Nanobody design against a PemK/MazF family toxin

An isoleucine on a helix near the target's C-terminus sits at the heart of this site, flanked by leucines and polar side chains. The target is a type II toxin-antitoxin system PemK/MazF family toxin from Saprospira grandis, possibly one domain of it, and the binder is a nanobody. All structures here are computed, so every effect on binding is a prediction rather than a measurement.

Target sequence: MSSSFEVGDVVICAVFYEERLETKRRPVVIVEKYNDSSYAVKVTSTNIPRKFPGKYKGRWIEEGSEAYKMMGLRKASFVYHQNSGATTISNVMFTHVIGRYPYIEELLQDLIEENV

Starting nanobody: QVQLQESGGGLVQAGGSLRLSCAASGSTISRYVMGWYRQAPGKQRELVAHSRGSFSPYYADSVKGRFTISRDNAKNTVYLQMNSLKPEDTAVYYCNAFRFKGPGGNGNYWGQGTQVTVSS

Numbering is sequential along each chain, with no antibody scheme. The isoleucine is target I112, and its helical surface runs from I104 to N115. Beside it lie the target's strand residues V31, E32 and Y39 and loop residue Y34. The starting binder reaches the helix with all three CDRs, while CDR2 and CDR3 also meet the strands. Each candidate is built on the incumbent, the best design so far, and compared with it. Changes always refer to the binder.

Candidate 1. V33T+R52Y+F98P+F100N is predicted to diminish binding sharply. In the incumbent, V33 rests on target I112, R52 forms a salt bridge with target E32, and F98 lies against target N115. F100 covers target V31, E32, Y39, L111 and I112. The candidate has no reliable placement, so its new contacts are unknown. Losing so much nonpolar surface is a plausible cause, but no single change can be blamed.

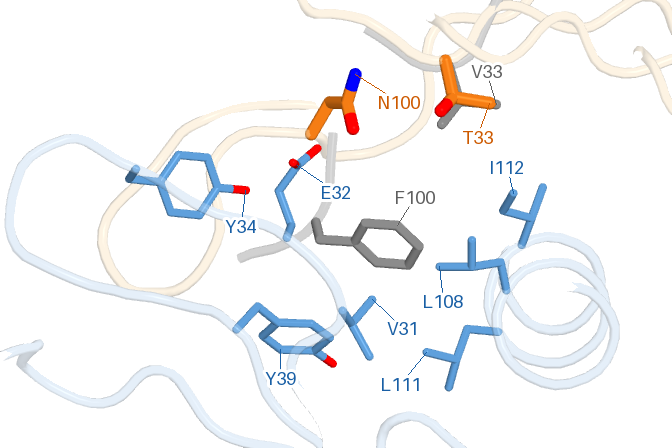
F100N and V33T, laid onto the earlier pose near target V31, Y39, L111 and I112, with old side chains gray, new ones orange and target residues blue. Dashes in these pictures mark polar contacts in a single prediction; the text counts only contacts that most of the models share.

Candidate 2. F98D is far inferior by the score. It replaces the CDR3 ring that lies against target N115 with a short carboxylate, and the binding mode becomes uncertain. Aspartate offers little packing surface and is costly to strip of water, which may matter beside this acidic helix.

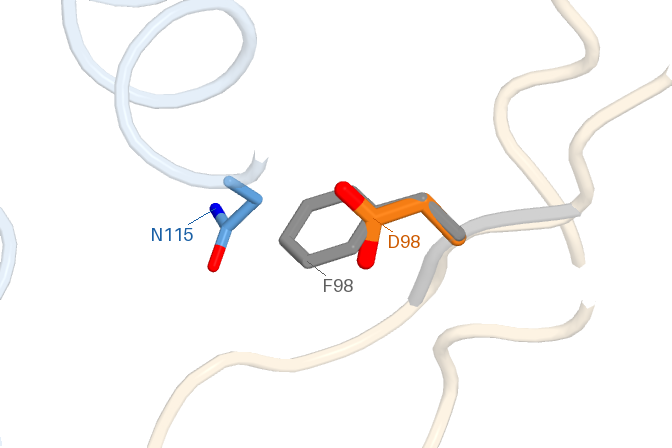
F98D, overlaid on the earlier pose beside target N115.

Candidate 3. With R52L+Y58K+F98I, predicted affinity is much lower. Leucine cannot reproduce R52's salt bridge to target E32 or its hydrogen bond to the target V31 backbone. The other changes remove rings from target Q109 and N115. No dependable pose emerges to show which loss matters most.

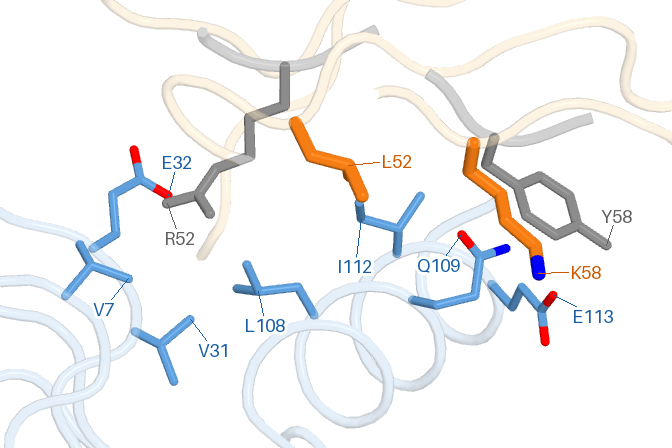
R52L and Y58K with target V31, E32, L108 and Q109.

Candidate 4. K101N is predicted to be harmless, though no improvement, and the incumbent stays. This CDR3 position stops packing on target Y39 but keeps its backbone hydrogen bond to target T88. Neither the lysine's charge nor its reach to Y39 appears essential.

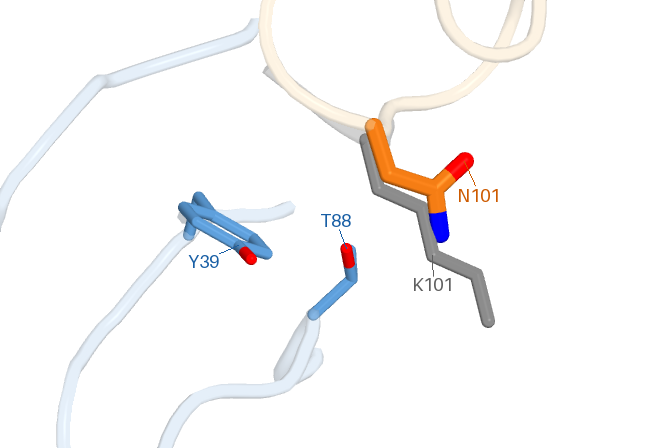
K101N beside target Y39 and T88.

Candidate 5. R99H is predicted to boost binding and is carried forward in a new incumbent. The CDR3 arginine packs against target Y34, whereas the smaller, mostly neutral histidine only brushes it. The contacts do not explain the gain.

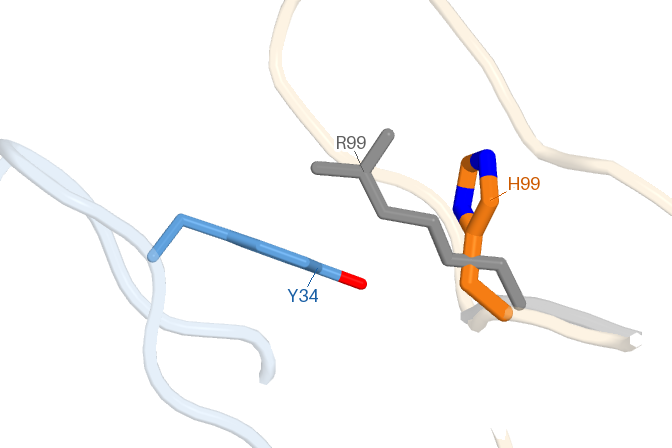
R99H next to target Y34.

Candidate 6. V33L+R52K+S56A+Y58N is predicted to be very harmful. Leucine adds bulk over target I112, and lysine keeps R52's charge without its branched array of hydrogen-bond donors. S56 has only a marginal contact with target E105, while Y58N removes the ring from target Q109. The complex cannot be modelled with confidence, leaving the cause unresolved.

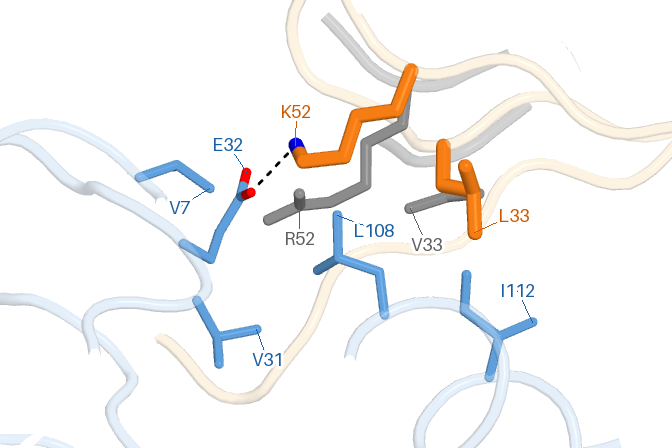
R52K and V33L near target V31, E32, L108 and I112.

Candidate 7. Predicted affinity is far lower for R52Y+F100I+K101G. The changes remove the arginine paired with target E32, the ring spanning the target's strands and helix, and the lysine lying on target Y39. With no trustworthy pose, what the replacements do is unknown.

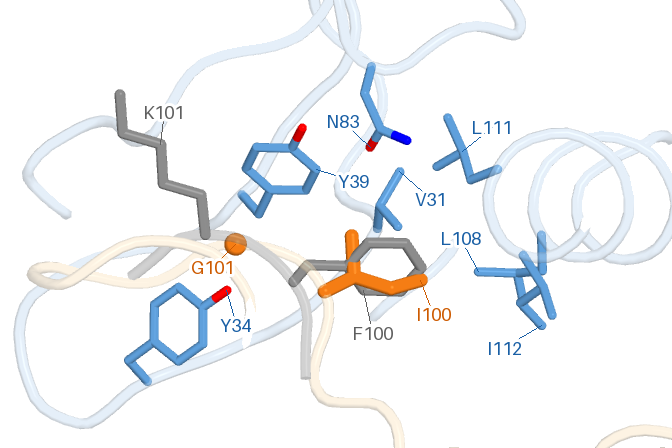
F100I and K101G near target Y34, Y39, L111 and I112.

Candidate 8. By the score, V33P+S56N+K101R is greatly inferior, and its placement is uncertain. Proline constrains the backbone where V33 meets target I112, asparagine enlarges the side chain near target E105, and arginine retains the charge beside target Y39. Backbone strain is a reasonable suspect, but the proline is not tested alone.

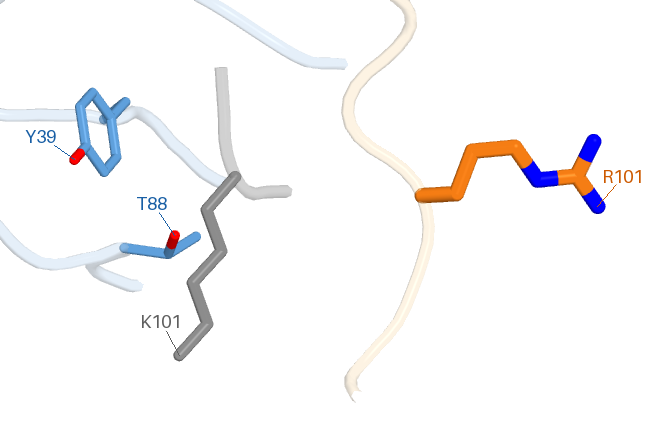
K101R, superimposed on the earlier pose near target Y39 and T88.

Candidate 9. R52L+F55L+H99R is predicted to diminish binding greatly. It undoes the accepted histidine and removes R52's polar contacts. It also shrinks F55, whose ring covers target V7, I104, E105 and L108. Leucine may cover that broad patch less well, although the model settles on no convincing arrangement that could confirm this.

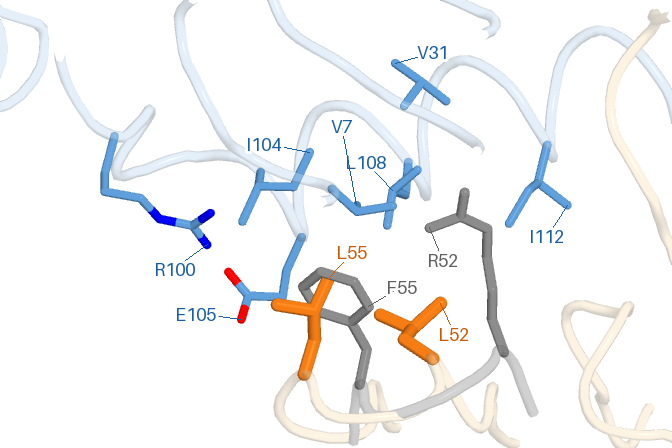
F55L and R52L with target V7, V31, I104, E105 and L108.

Candidate 10. F100I alone gives much lower predicted affinity and no credible pose. The incumbent's phenylalanine bridges the target's strands to L111 and I112, and its backbone bonds to target Y34. Isoleucine is also hydrophobic but is shorter and branches next to the backbone. In this version of the loop, shape seems to matter as well as hydrophobicity.

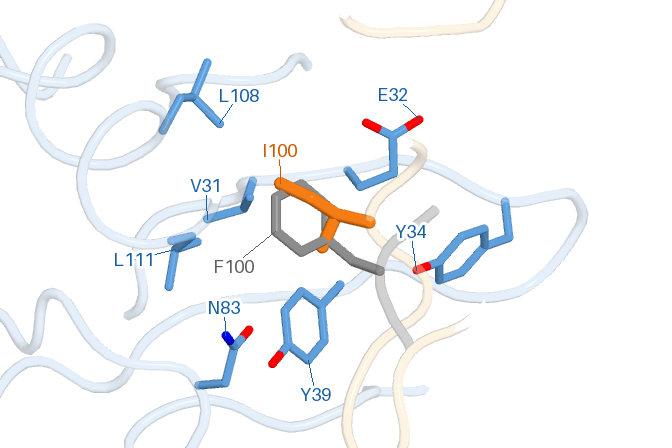
F100I among target V31, E32, Y34, Y39 and L111.

Candidate 11. F98D, now tried alongside H99, is predicted to be severely harmful. In this incumbent, F98 packs against target I112, N115 and V116. Aspartate again leaves the binder without a well-defined position, supporting the inference that this partly nonpolar surface suits a ring better than a small charged group.

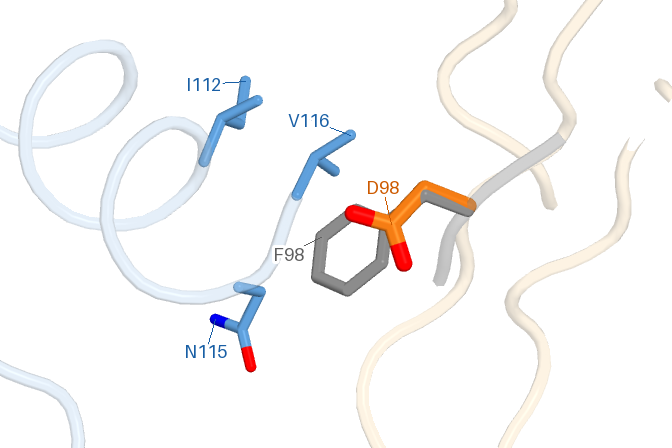
F98D, placed on the earlier pose by target I112, N115 and V116.

Candidate 12. K101G is far inferior by the score. The backbone hydrogen bond to target T88 survives, and packing on target Y39 disappears. K101N loses the same packing without penalty, so the contacts do not account for the drop. Glycine's extra flexibility may unsettle this form of CDR3.

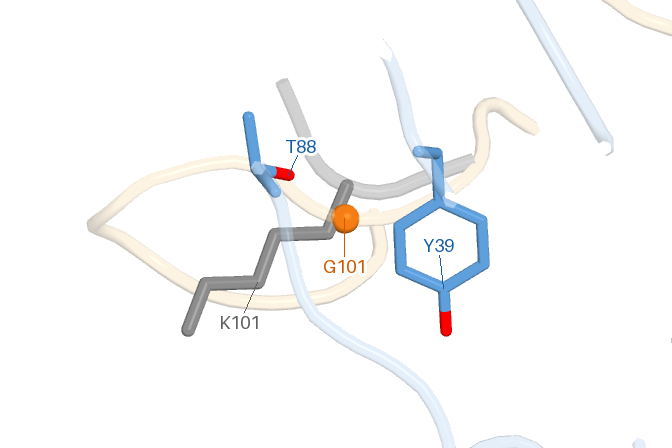
K101G near target Y39 and T88.

Candidate 13. V33F is predicted to diminish binding. The larger CDR1 side chain reaches target L108 as well as I112, and new backbone hydrogen bonds link binder S56 to target E105 and binder K101 to target Y34. However, binder R52 loses its packing on L108. The ring may crowd its neighbour, and added contacts do not ensure a better fit.

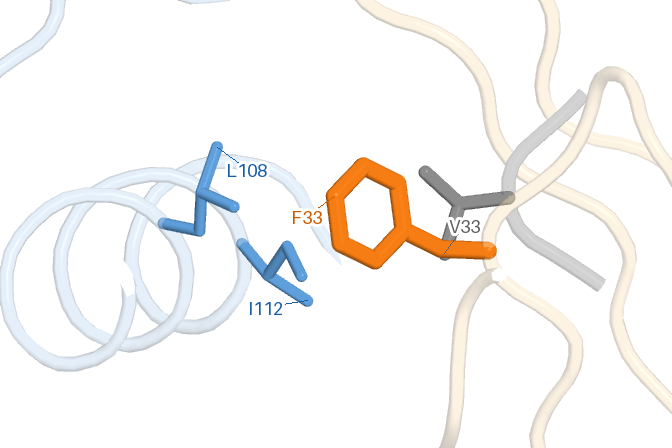
V33F against target L108 and I112.

Candidate 14. For R52S+F98L+H99Y+N108F, predicted affinity is much lower. Serine lacks R52's reach and charge, and leucine replaces the F98 ring on the target helix. New rings appear where H99 skims target Y34 and binder N108 skims target N115 and V116. The pose is too doubtful to separate lost contacts from crowding.

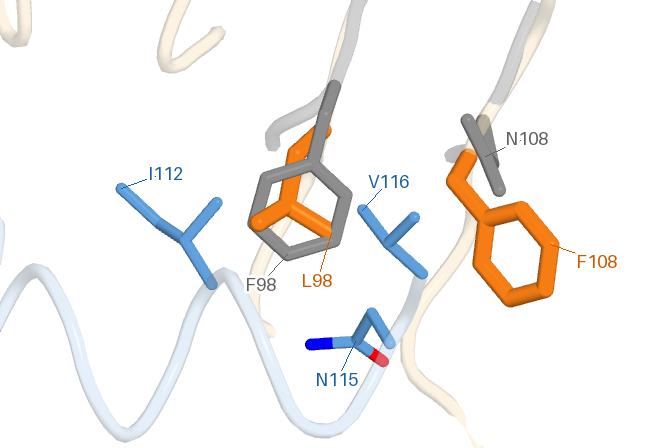
F98L and N108F near target I112, N115 and V116.

Candidate 15. R31S+F100I+K101G is predicted to be helpful and becomes the incumbent. Binder position 31 only grazes target E32, before and after. I100 keeps the packing on target E32, Y39, L111 and I112, gives up V31, and moves its backbone hydrogen bond from Y34 to E32. The G101 backbone bonds to target E32 and Y34 in place of T88. Binder H99 now packs on E32, and framework Y37 and N96 both hydrogen-bond to target N115, while binder R52 loses its salt bridge.

F100I and K101G each score poorly alone, and also together with R52Y. Here they seem to support a reseated CDR3, perhaps helped by R31S, but the credit belongs to the whole set.

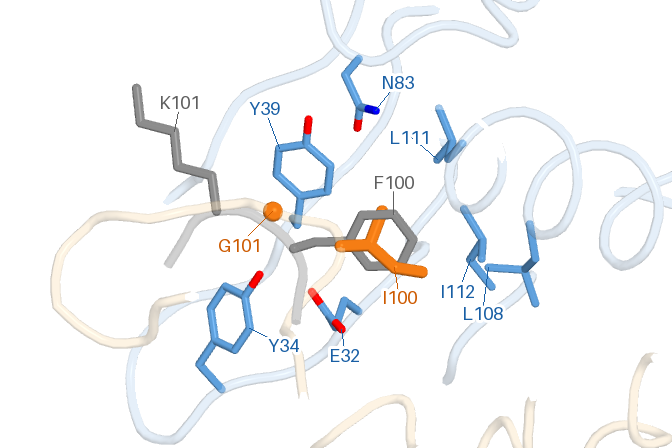
F100I and K101G with target E32, Y34, Y39, L111 and I112.

Candidate 16. H50N+R52Y+G104S+N106D is superior by the score, and all four changes pass into the new incumbent. N50 trades histidine's packing on target I112 for a hydrogen bond to target Q109. R52 has only faint contacts with the helix by now, whereas Y52 packs on target L108 and bonds to the target V31 backbone. Binder S56 gains a hydrogen bond to target E105. Positions 104 and 106 in CDR3 have no lasting target contact in either form. A better CDR2 fit is plausible, but no change is isolated here.

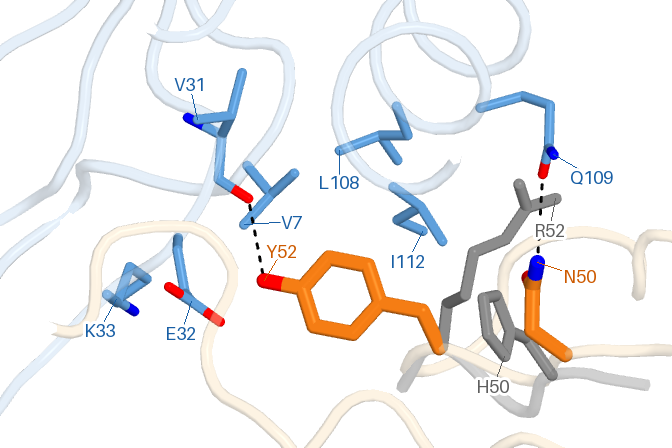
R52Y and H50N near target V31, L108, Q109 and I112.

Candidate 17. Y52R is predicted to be neutral, so the incumbent keeps its tyrosine. Arginine exchanges the contacts with target V31 and L108 for a salt bridge and backbone hydrogen bond with E105, a hydrogen bond to Q109 and packing on I112. Binder I100 picks up target V31, while binder S56 loses its bond to E105. The two arrangements appear comparable, suggesting that tyrosine alone does not explain the preceding gain.

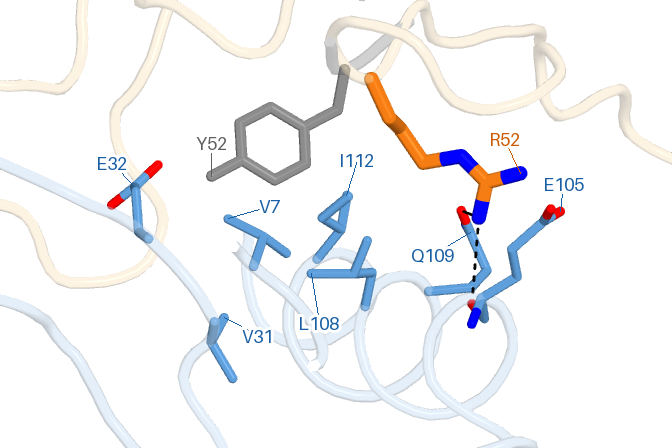
Y52R with target V31, E105, L108, Q109 and I112.

The best design is candidate 16, which carries R31S+H50N+R52Y+R99H+F100I+K101G+G104S+N106D. Its predicted affinity is far higher than that of the starting nanobody, and its interface is modelled with confidence.

Final nanobody: QVQLQESGGGLVQAGGSLRLSCAASGSTISSYVMGWYRQAPGKQRELVANSYGSFSPYYADSVKGRFTISRDNAKNTVYLQMNSLKPEDTAVYYCNAFHIGGPSGDGNYWGQGTQVTVSS

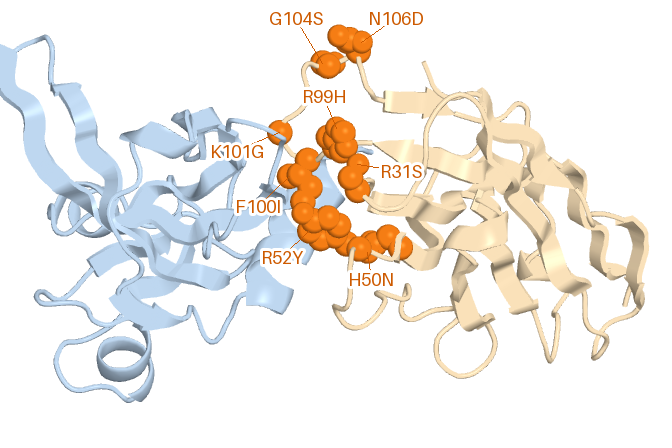
The final complex, with the target pale blue, the binder pale orange and side chains that differ from the start as orange spheres.

The predictions favor well-fitted nonpolar cover for the target helix. Binder V33 suits target I112, F98 covers I112 and N115, and I100 spans from E32 and Y39 to L111 and I112. Binder F55 and Y58 keep their rings on the target's V7, I104 and L108 patch and on Q109, though neither is tested alone.

Around that core, the favored design places polar groups: binder N50 at target Q109, S56 at E105, and Y37, N96 and N108 at N115. The backbone of I100 and G101 engages target E32 and Y34, with histidine preferred to arginine at position 99 when compared directly. Position 52 accepts tyrosine or arginine in the final setting, both large side chains able to pack and hydrogen-bond.

The predictions argue against aspartate at binder position 98, phenylalanine at 33, and introducing F100I or K101G singly. Those last two are favored only as a set with R31S, so each CDR3 side chain needs to be judged together with the loop around it.